Side-chain changes in a nanobody modelled against a PAAR-like protein

The target is a PAAR-like protein from Pseudomonadota, with the sequence MPGFLLHSGALVTCSHLGTAEPMTVSPQVSVSGQPIVTQTSTYGVTACQLPTVSSGAPPCASASWLCGATQVFSNGAPVLLTDSQSVCAPTGTPLIIGLTQFAVKGQ

The starting nanobody, numbered sequentially along its chain, is QVQLQESGGGLVQAGGSLRLSCAASGTISSESPTGWYRQAPGKEREFVAAIFWNGSTNYADSVKGRFTISRDNAKNTVYLQMNSLKPEDTAVYYCAVLDYDYDYYDRNFYWGQGTQVTVSS

A model of the two together, with the target as the first chain:
Amino acid sequence: MPGFLLHSGALVTCSHLGTAEPMTVSPQVSVSGQPIVTQTSTYGVTACQLPTVSSGAPPCASASWLCGATQVFSNGAPVLLTDSQSVCAPTGTPLIIGLTQFAVKGQ
Amino acid sequence: QVQLQESGGGLVQAGGSLRLSCAASGTISSESPTGWYRQAPGKEREFVAAIFWNGSTNYADSVKGRFTISRDNAKNTVYLQMNSLKPEDTAVYYCAVLDYDYDYYDRNFYWGQGTQVTVSS
């Protein structure tokens, strides 16, 4: 599906309102003045509000991407779009991709 | 900058229903992710439900099927409809909002003061 390109400043959260930020970016391409991110970018998650002592999974700490754009690449890696699929560790739940920019779409 | 006001808590018998409201004041995007958390005496705060800017929702397994989160963007208010309440649902319920400044990429997390829900057997 087409979507808007993610850049390093995009609002990305875990499913429990923790804040996710990229550990790496693609410096060759920018949108809205921010470097874009690719499928190889690992995200760090902070402030996930799951309890540490519950019988459930520990709070989300990191996330990786299962897929990105099919037609748009940076340095051989797919760029990320607003509909890109991800998984947080250790919870196994997805990142939720929100506000990024509205000027550039990809597929 | 953002103040959150929870309402709708109270005492209810098991099997009953309550609707919690979280009204946000200040300059906040109507699409800001909003969630509900709860804390029972002697327990850690736990996630209950969240609604995101795209309308998607997430629920803790313990409430899935019984609780529904929804949003009225015109009123900057998020609701938690709680049906089939159980004594285990007794807790202080807090709303939380992740406010995002698109122009500066700033993220601010705000909590309400909490509203007590007590479910009697």

All structures and outcomes here are predictions, and none rests on measurement.

The first design, F52L in CDR2, is predicted to bind worse than the starting nanobody, the initial incumbent. F52 lies against target S15, L17 and I96, whereas with leucine the complex cannot be modelled reliably. A broad ring probably covers this largely hydrophobic patch better than a smaller, branched side chain.

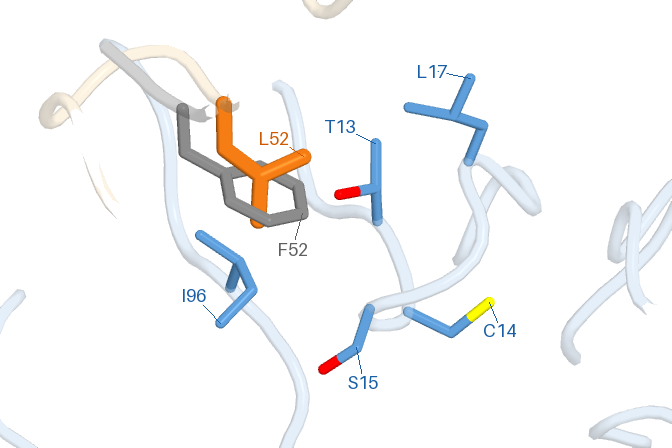
F52L near target S15, L17 and I96, with the old side chain gray, the new one orange and target residues blue. The close-ups each come from a single predicted structure, whose polar contacts are dashed; the description keeps to bonds found in a majority of the models.

With Y100E in CDR3, the complex is expected to form less readily. Y100 hydrogen-bonds to the backbone of target G9 and rests on target L11 and L99. Glutamate yields no dependable binding geometry, plausibly because it removes the ring and puts a charge beside the leucines.

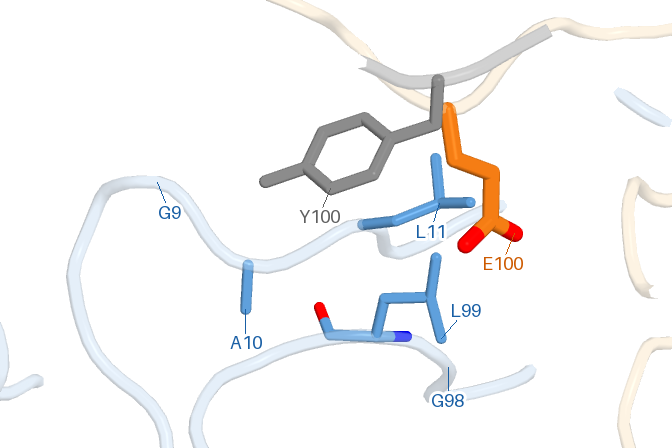
Y100E laid onto the earlier pose, near target G9, L11 and L99.

Combining A50G in CDR2 with Y100F and R107H in CDR3 is likely a setback, and leaves the nanobody's placement uncertain. Glycine removes the methyl that meets target L17, and phenylalanine lacks the tyrosine hydroxyl. Histidine is shorter and less often charged than R107, which hydrogen-bonds to the backbone of target A10 and forms a salt bridge with target E21. Any of these losses could be responsible.

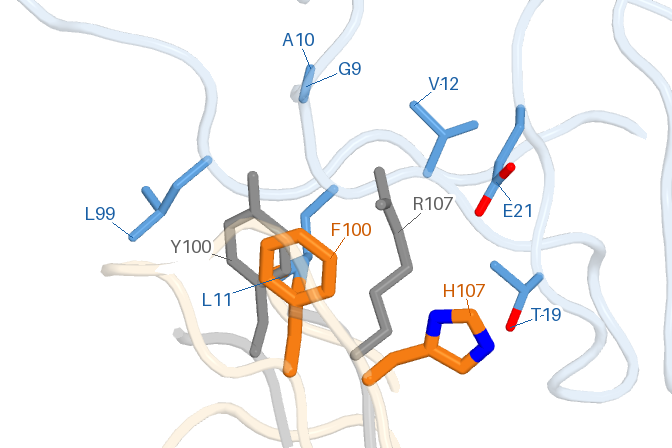
R107H and Y100F near target G9, A10, L11 and E21.

Y105F with R107K, both in CDR3, is likely beneficial for binding. F105 keeps the tyrosine's contacts with target H7, G9 and Q34, while K107 retains the arginine's backbone hydrogen bond and salt bridge. Elsewhere, binder E44 gains a hydrogen bond to target T52, and binder W53 leaves target T13. These modest differences do not clearly explain the gain, but both changes enter the incumbent.

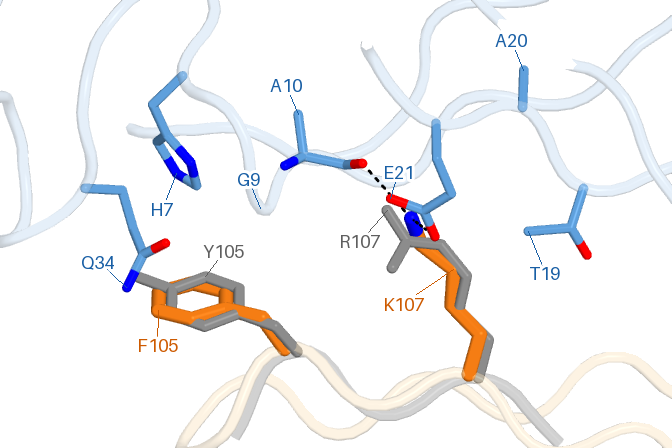
R107K and Y105F near target H7, G9, A10, E21 and Q34.

Against this incumbent, N58L in CDR2 is computed to be far worse. N58 touches target S15 and hydrogen-bonds to its backbone. Leucine is similar in size but cannot make that bond, and no credible complex emerges, suggesting that this loop of the target needs a polar partner.

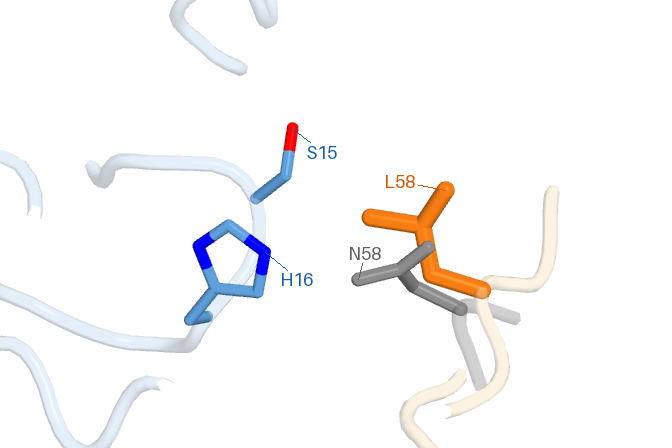
N58L beside target S15 and H16.

If the nanobody takes T34S in CDR1, the complex should form about as readily in the model. Both residues only graze target L17, so the threonine methyl seems to contribute little. Binder N58 loses its packing against target S15, and the incumbent stands.

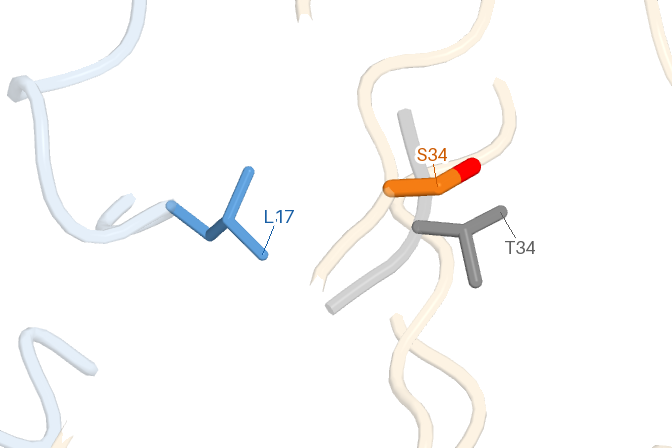
T34S beside target L17.

F105L in CDR3 is likely a step backward. The ring lies against target H7, G9 and Q34, but leucine loses H7 and only brushes the other two. Binder P33 and L98 also lose contact with target L11. Since tyrosine and phenylalanine both span this loop surface, a flat ring appears to matter more than hydrophobicity alone.

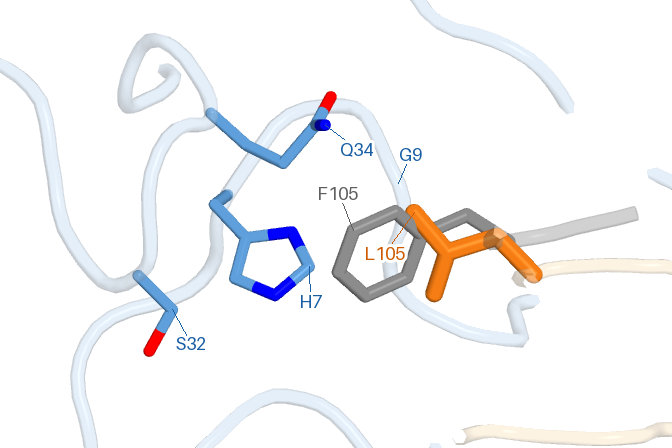
F105L near target H7, G9 and Q34.

T34P and G35R in CDR1, together with Y102S in CDR3, are likely very detrimental to binding, and the model finds no convincing arrangement. Proline constrains the backbone, arginine adds bulk and charge where glycine just reaches target L17, and serine removes a ring that rests on target L99. Their effects cannot be separated.

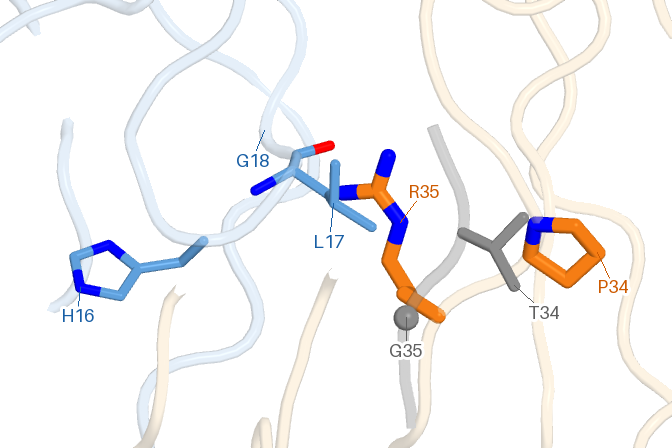
G35R and T34P laid onto the earlier pose, near target H16, L17 and G18.

A design carrying G35K, F52L and Y100Q, one in each CDR, is predicted to be far worse, again without a trustworthy pose. F52L is already unfavorable alone. Lysine may additionally crowd target L17, and glutamine gives up the ring that covers target A10, L11 and L99.

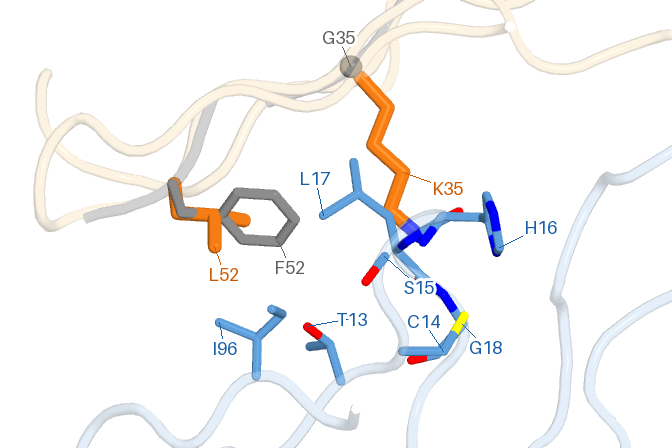
F52L and G35K laid onto the earlier pose, near target S15, L17 and I96.

With E31Y and T34S in CDR1 and W53V in CDR2, the complex is expected to form more readily. Position 31 has no steady contact before or after, and position 34 still skims target L17. W53 covers target I96, I97 and G98, of which valine keeps only G98. Binder Y102 gains contact with target F102, while binder K107 leaves target T19. The contacts offer no clear explanation, and T34S alone is neutral, but the tryptophan appears dispensable. All three changes are carried forward.

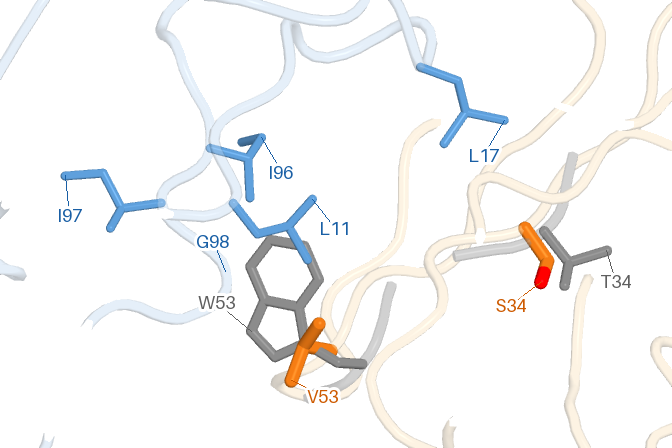
W53V and T34S near target L17, I96, I97 and G98.

G35Y in CDR1 is likely a large setback. Glycine makes only marginal contact with target L17, and with tyrosine the nanobody has no well-defined placement. Every design with a large residue here fares similarly, and this isolated change suggests that there is too little room for one.

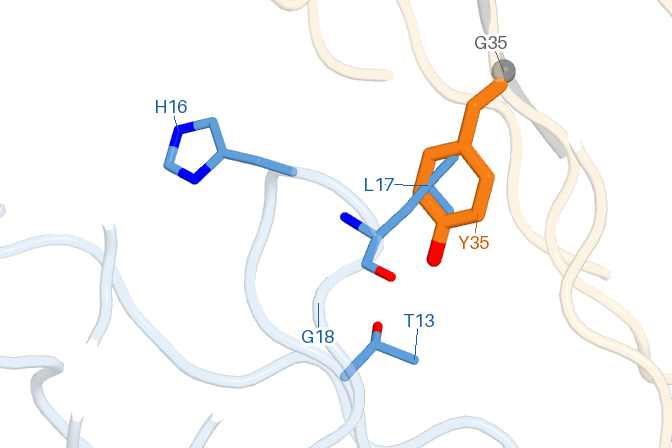
G35Y laid onto the earlier pose, near target T13, H16 and L17.

P33N, also in CDR1, is likely to help binding. Proline rests on target L11, whereas asparagine hydrogen-bonds to target T13, and binder V53 now reaches L11. The design thus seems to gain a polar partner for the threonine while keeping the leucine covered. It becomes the incumbent.

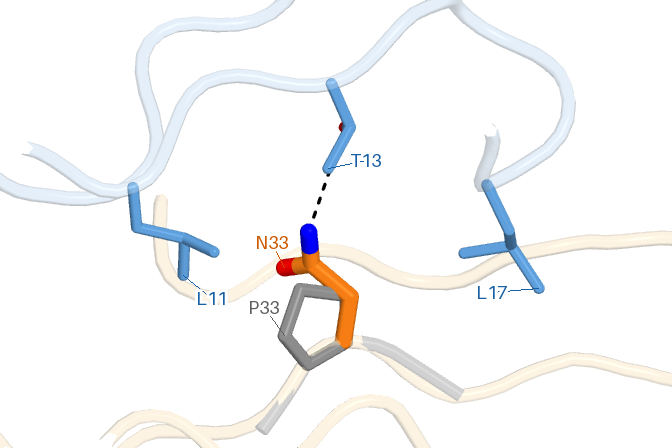
P33N near target L11, T13 and L17.

In the model, S56W in CDR2 binds worse than the incumbent. Serine scarcely reaches target I96, while tryptophan packs against it, and binder Y37 gains a hydrogen bond to the backbone of target Q49. These gains leave the decline unexplained, a reminder that added contact need not improve a design.

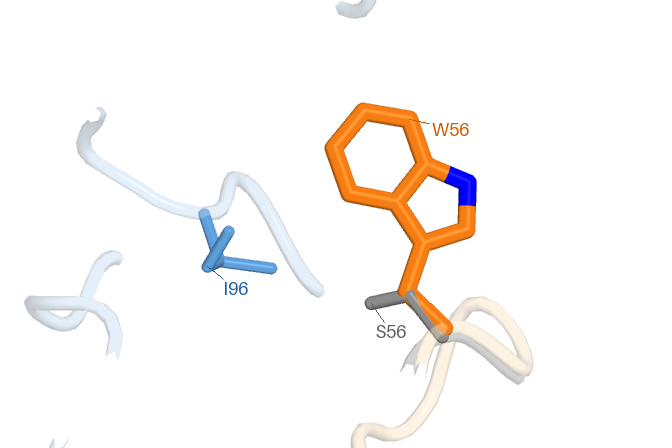
S56W beside target I96.

If Y31E in CDR1 and K107R in CDR3 restore the starting residues, the complex is predicted to form less readily. Y31 by now touches target L99, as does the glutamate. Arginine hydrogen-bonds to the backbone of target G9 as well as A10 and trades target L11 for T19, but lacks the lysine's salt bridge to target E21. Binder L98 also leaves target L11, while binder R45 gains a hydrogen bond to target Q49. The lost bridge may matter, although arginine makes it in the starting design and neither change is isolated.

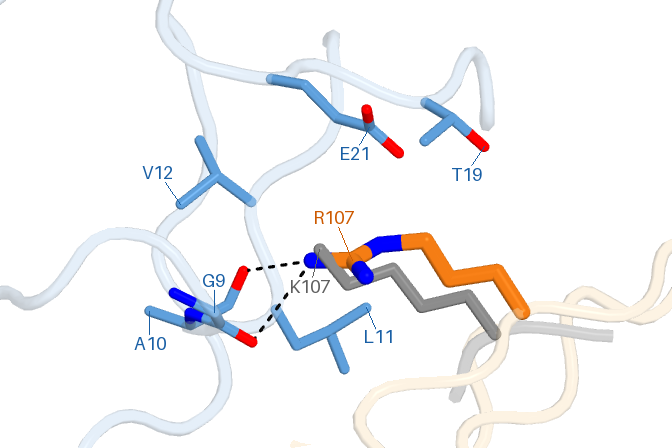
K107R near target G9, A10, T19 and E21.

A96L in CDR3 is likely an improvement. Alanine falls almost short of target L17, whereas leucine packs against it, probably filling spare space with a matching hydrophobic group. Binder R45 also gains a hydrogen bond to target Q49. This design becomes the incumbent.

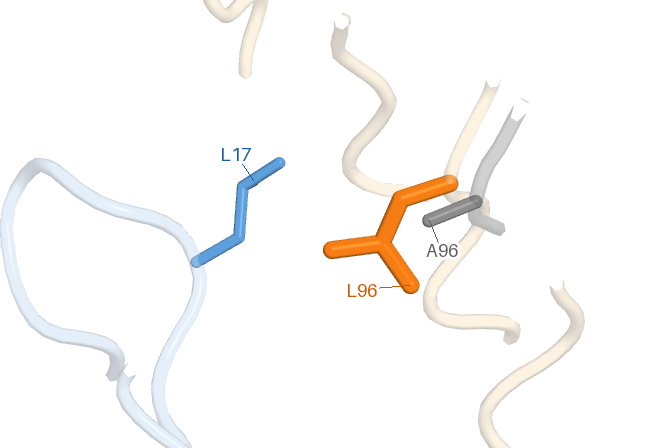
A96L beside target L17.

K107L in CDR3 is likely severely detrimental to binding. Lysine hydrogen-bonds to the backbone of target A10, touches target L11 and pairs with target E21, whereas the leucine side chain offers neither a donor nor a charge. The nanobody shifts, bringing L107 against target L17 and I96, and binder R45 loses its bond to target Q49. The lysine's polar contacts therefore appear to help fix the binding orientation.

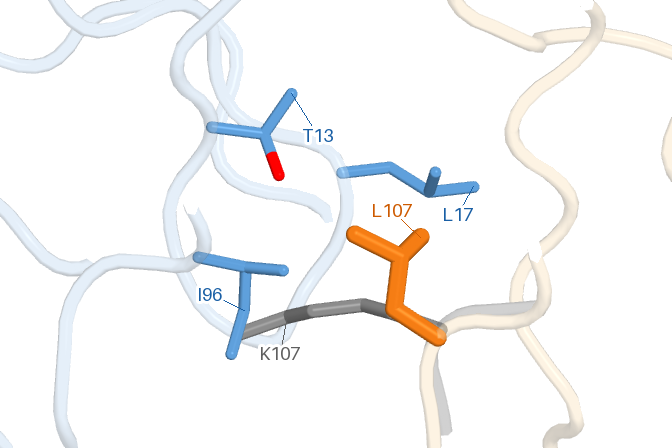
K107L with the old binder laid onto the new pose, near target T13, L17 and I96.

The best design overall carries E31Y, P33N, T34S, W53V, A96L, Y105F and R107K. It has a confidently modelled interface and is predicted to bind far better than the starting nanobody. Its sequence is QVQLQESGGGLVQAGGSLRLSCAASGTISSYSNSGWYRQAPGKEREFVAAIFVNGSTNYADSVKGRFTISRDNAKNTVYLQMNSLKPEDTAVYYCLVLDYDYDYFDKNFYWGQGTQVTVSS

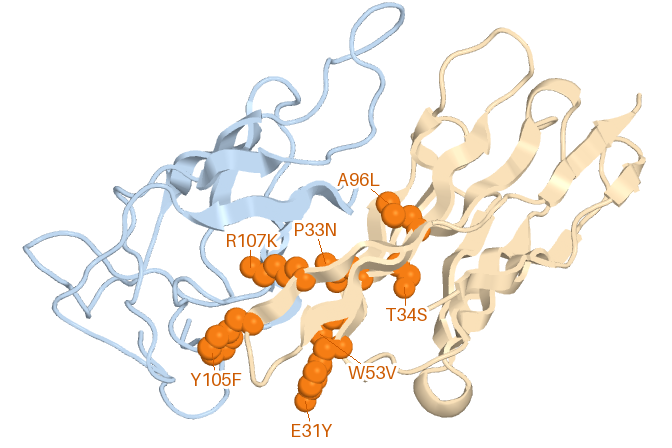
The final complex, with the target pale blue, the binder pale orange and side chains that differ from the start as orange spheres.

For this target, the predictions favor hydrophobic cover of its strands, flanked by specific polar contacts. Binder A50, F52 and L96 gather around target L17, and binder V53, L98 and Y100 cover target L11. Aromatic rings are favored at binder positions 52, 100 and 105, the last facing target H7, G9 and Q34. The preferred polar groups are binder N33 for target T13, binder N58 for the backbone of target S15, and a long cation at binder 107, lysine in the best design, for target A10 and E21. Framework residues Y37, E44, R45, F47 and W111 together meet target H16 and the loop from Q49 to S54, though none is varied here. The predictions disfavor bulk at binder 35, tryptophan at 56, glutamate at 100, and leucine in place of either the rings at 52 and 105 or the polar side chains at 58 and 107.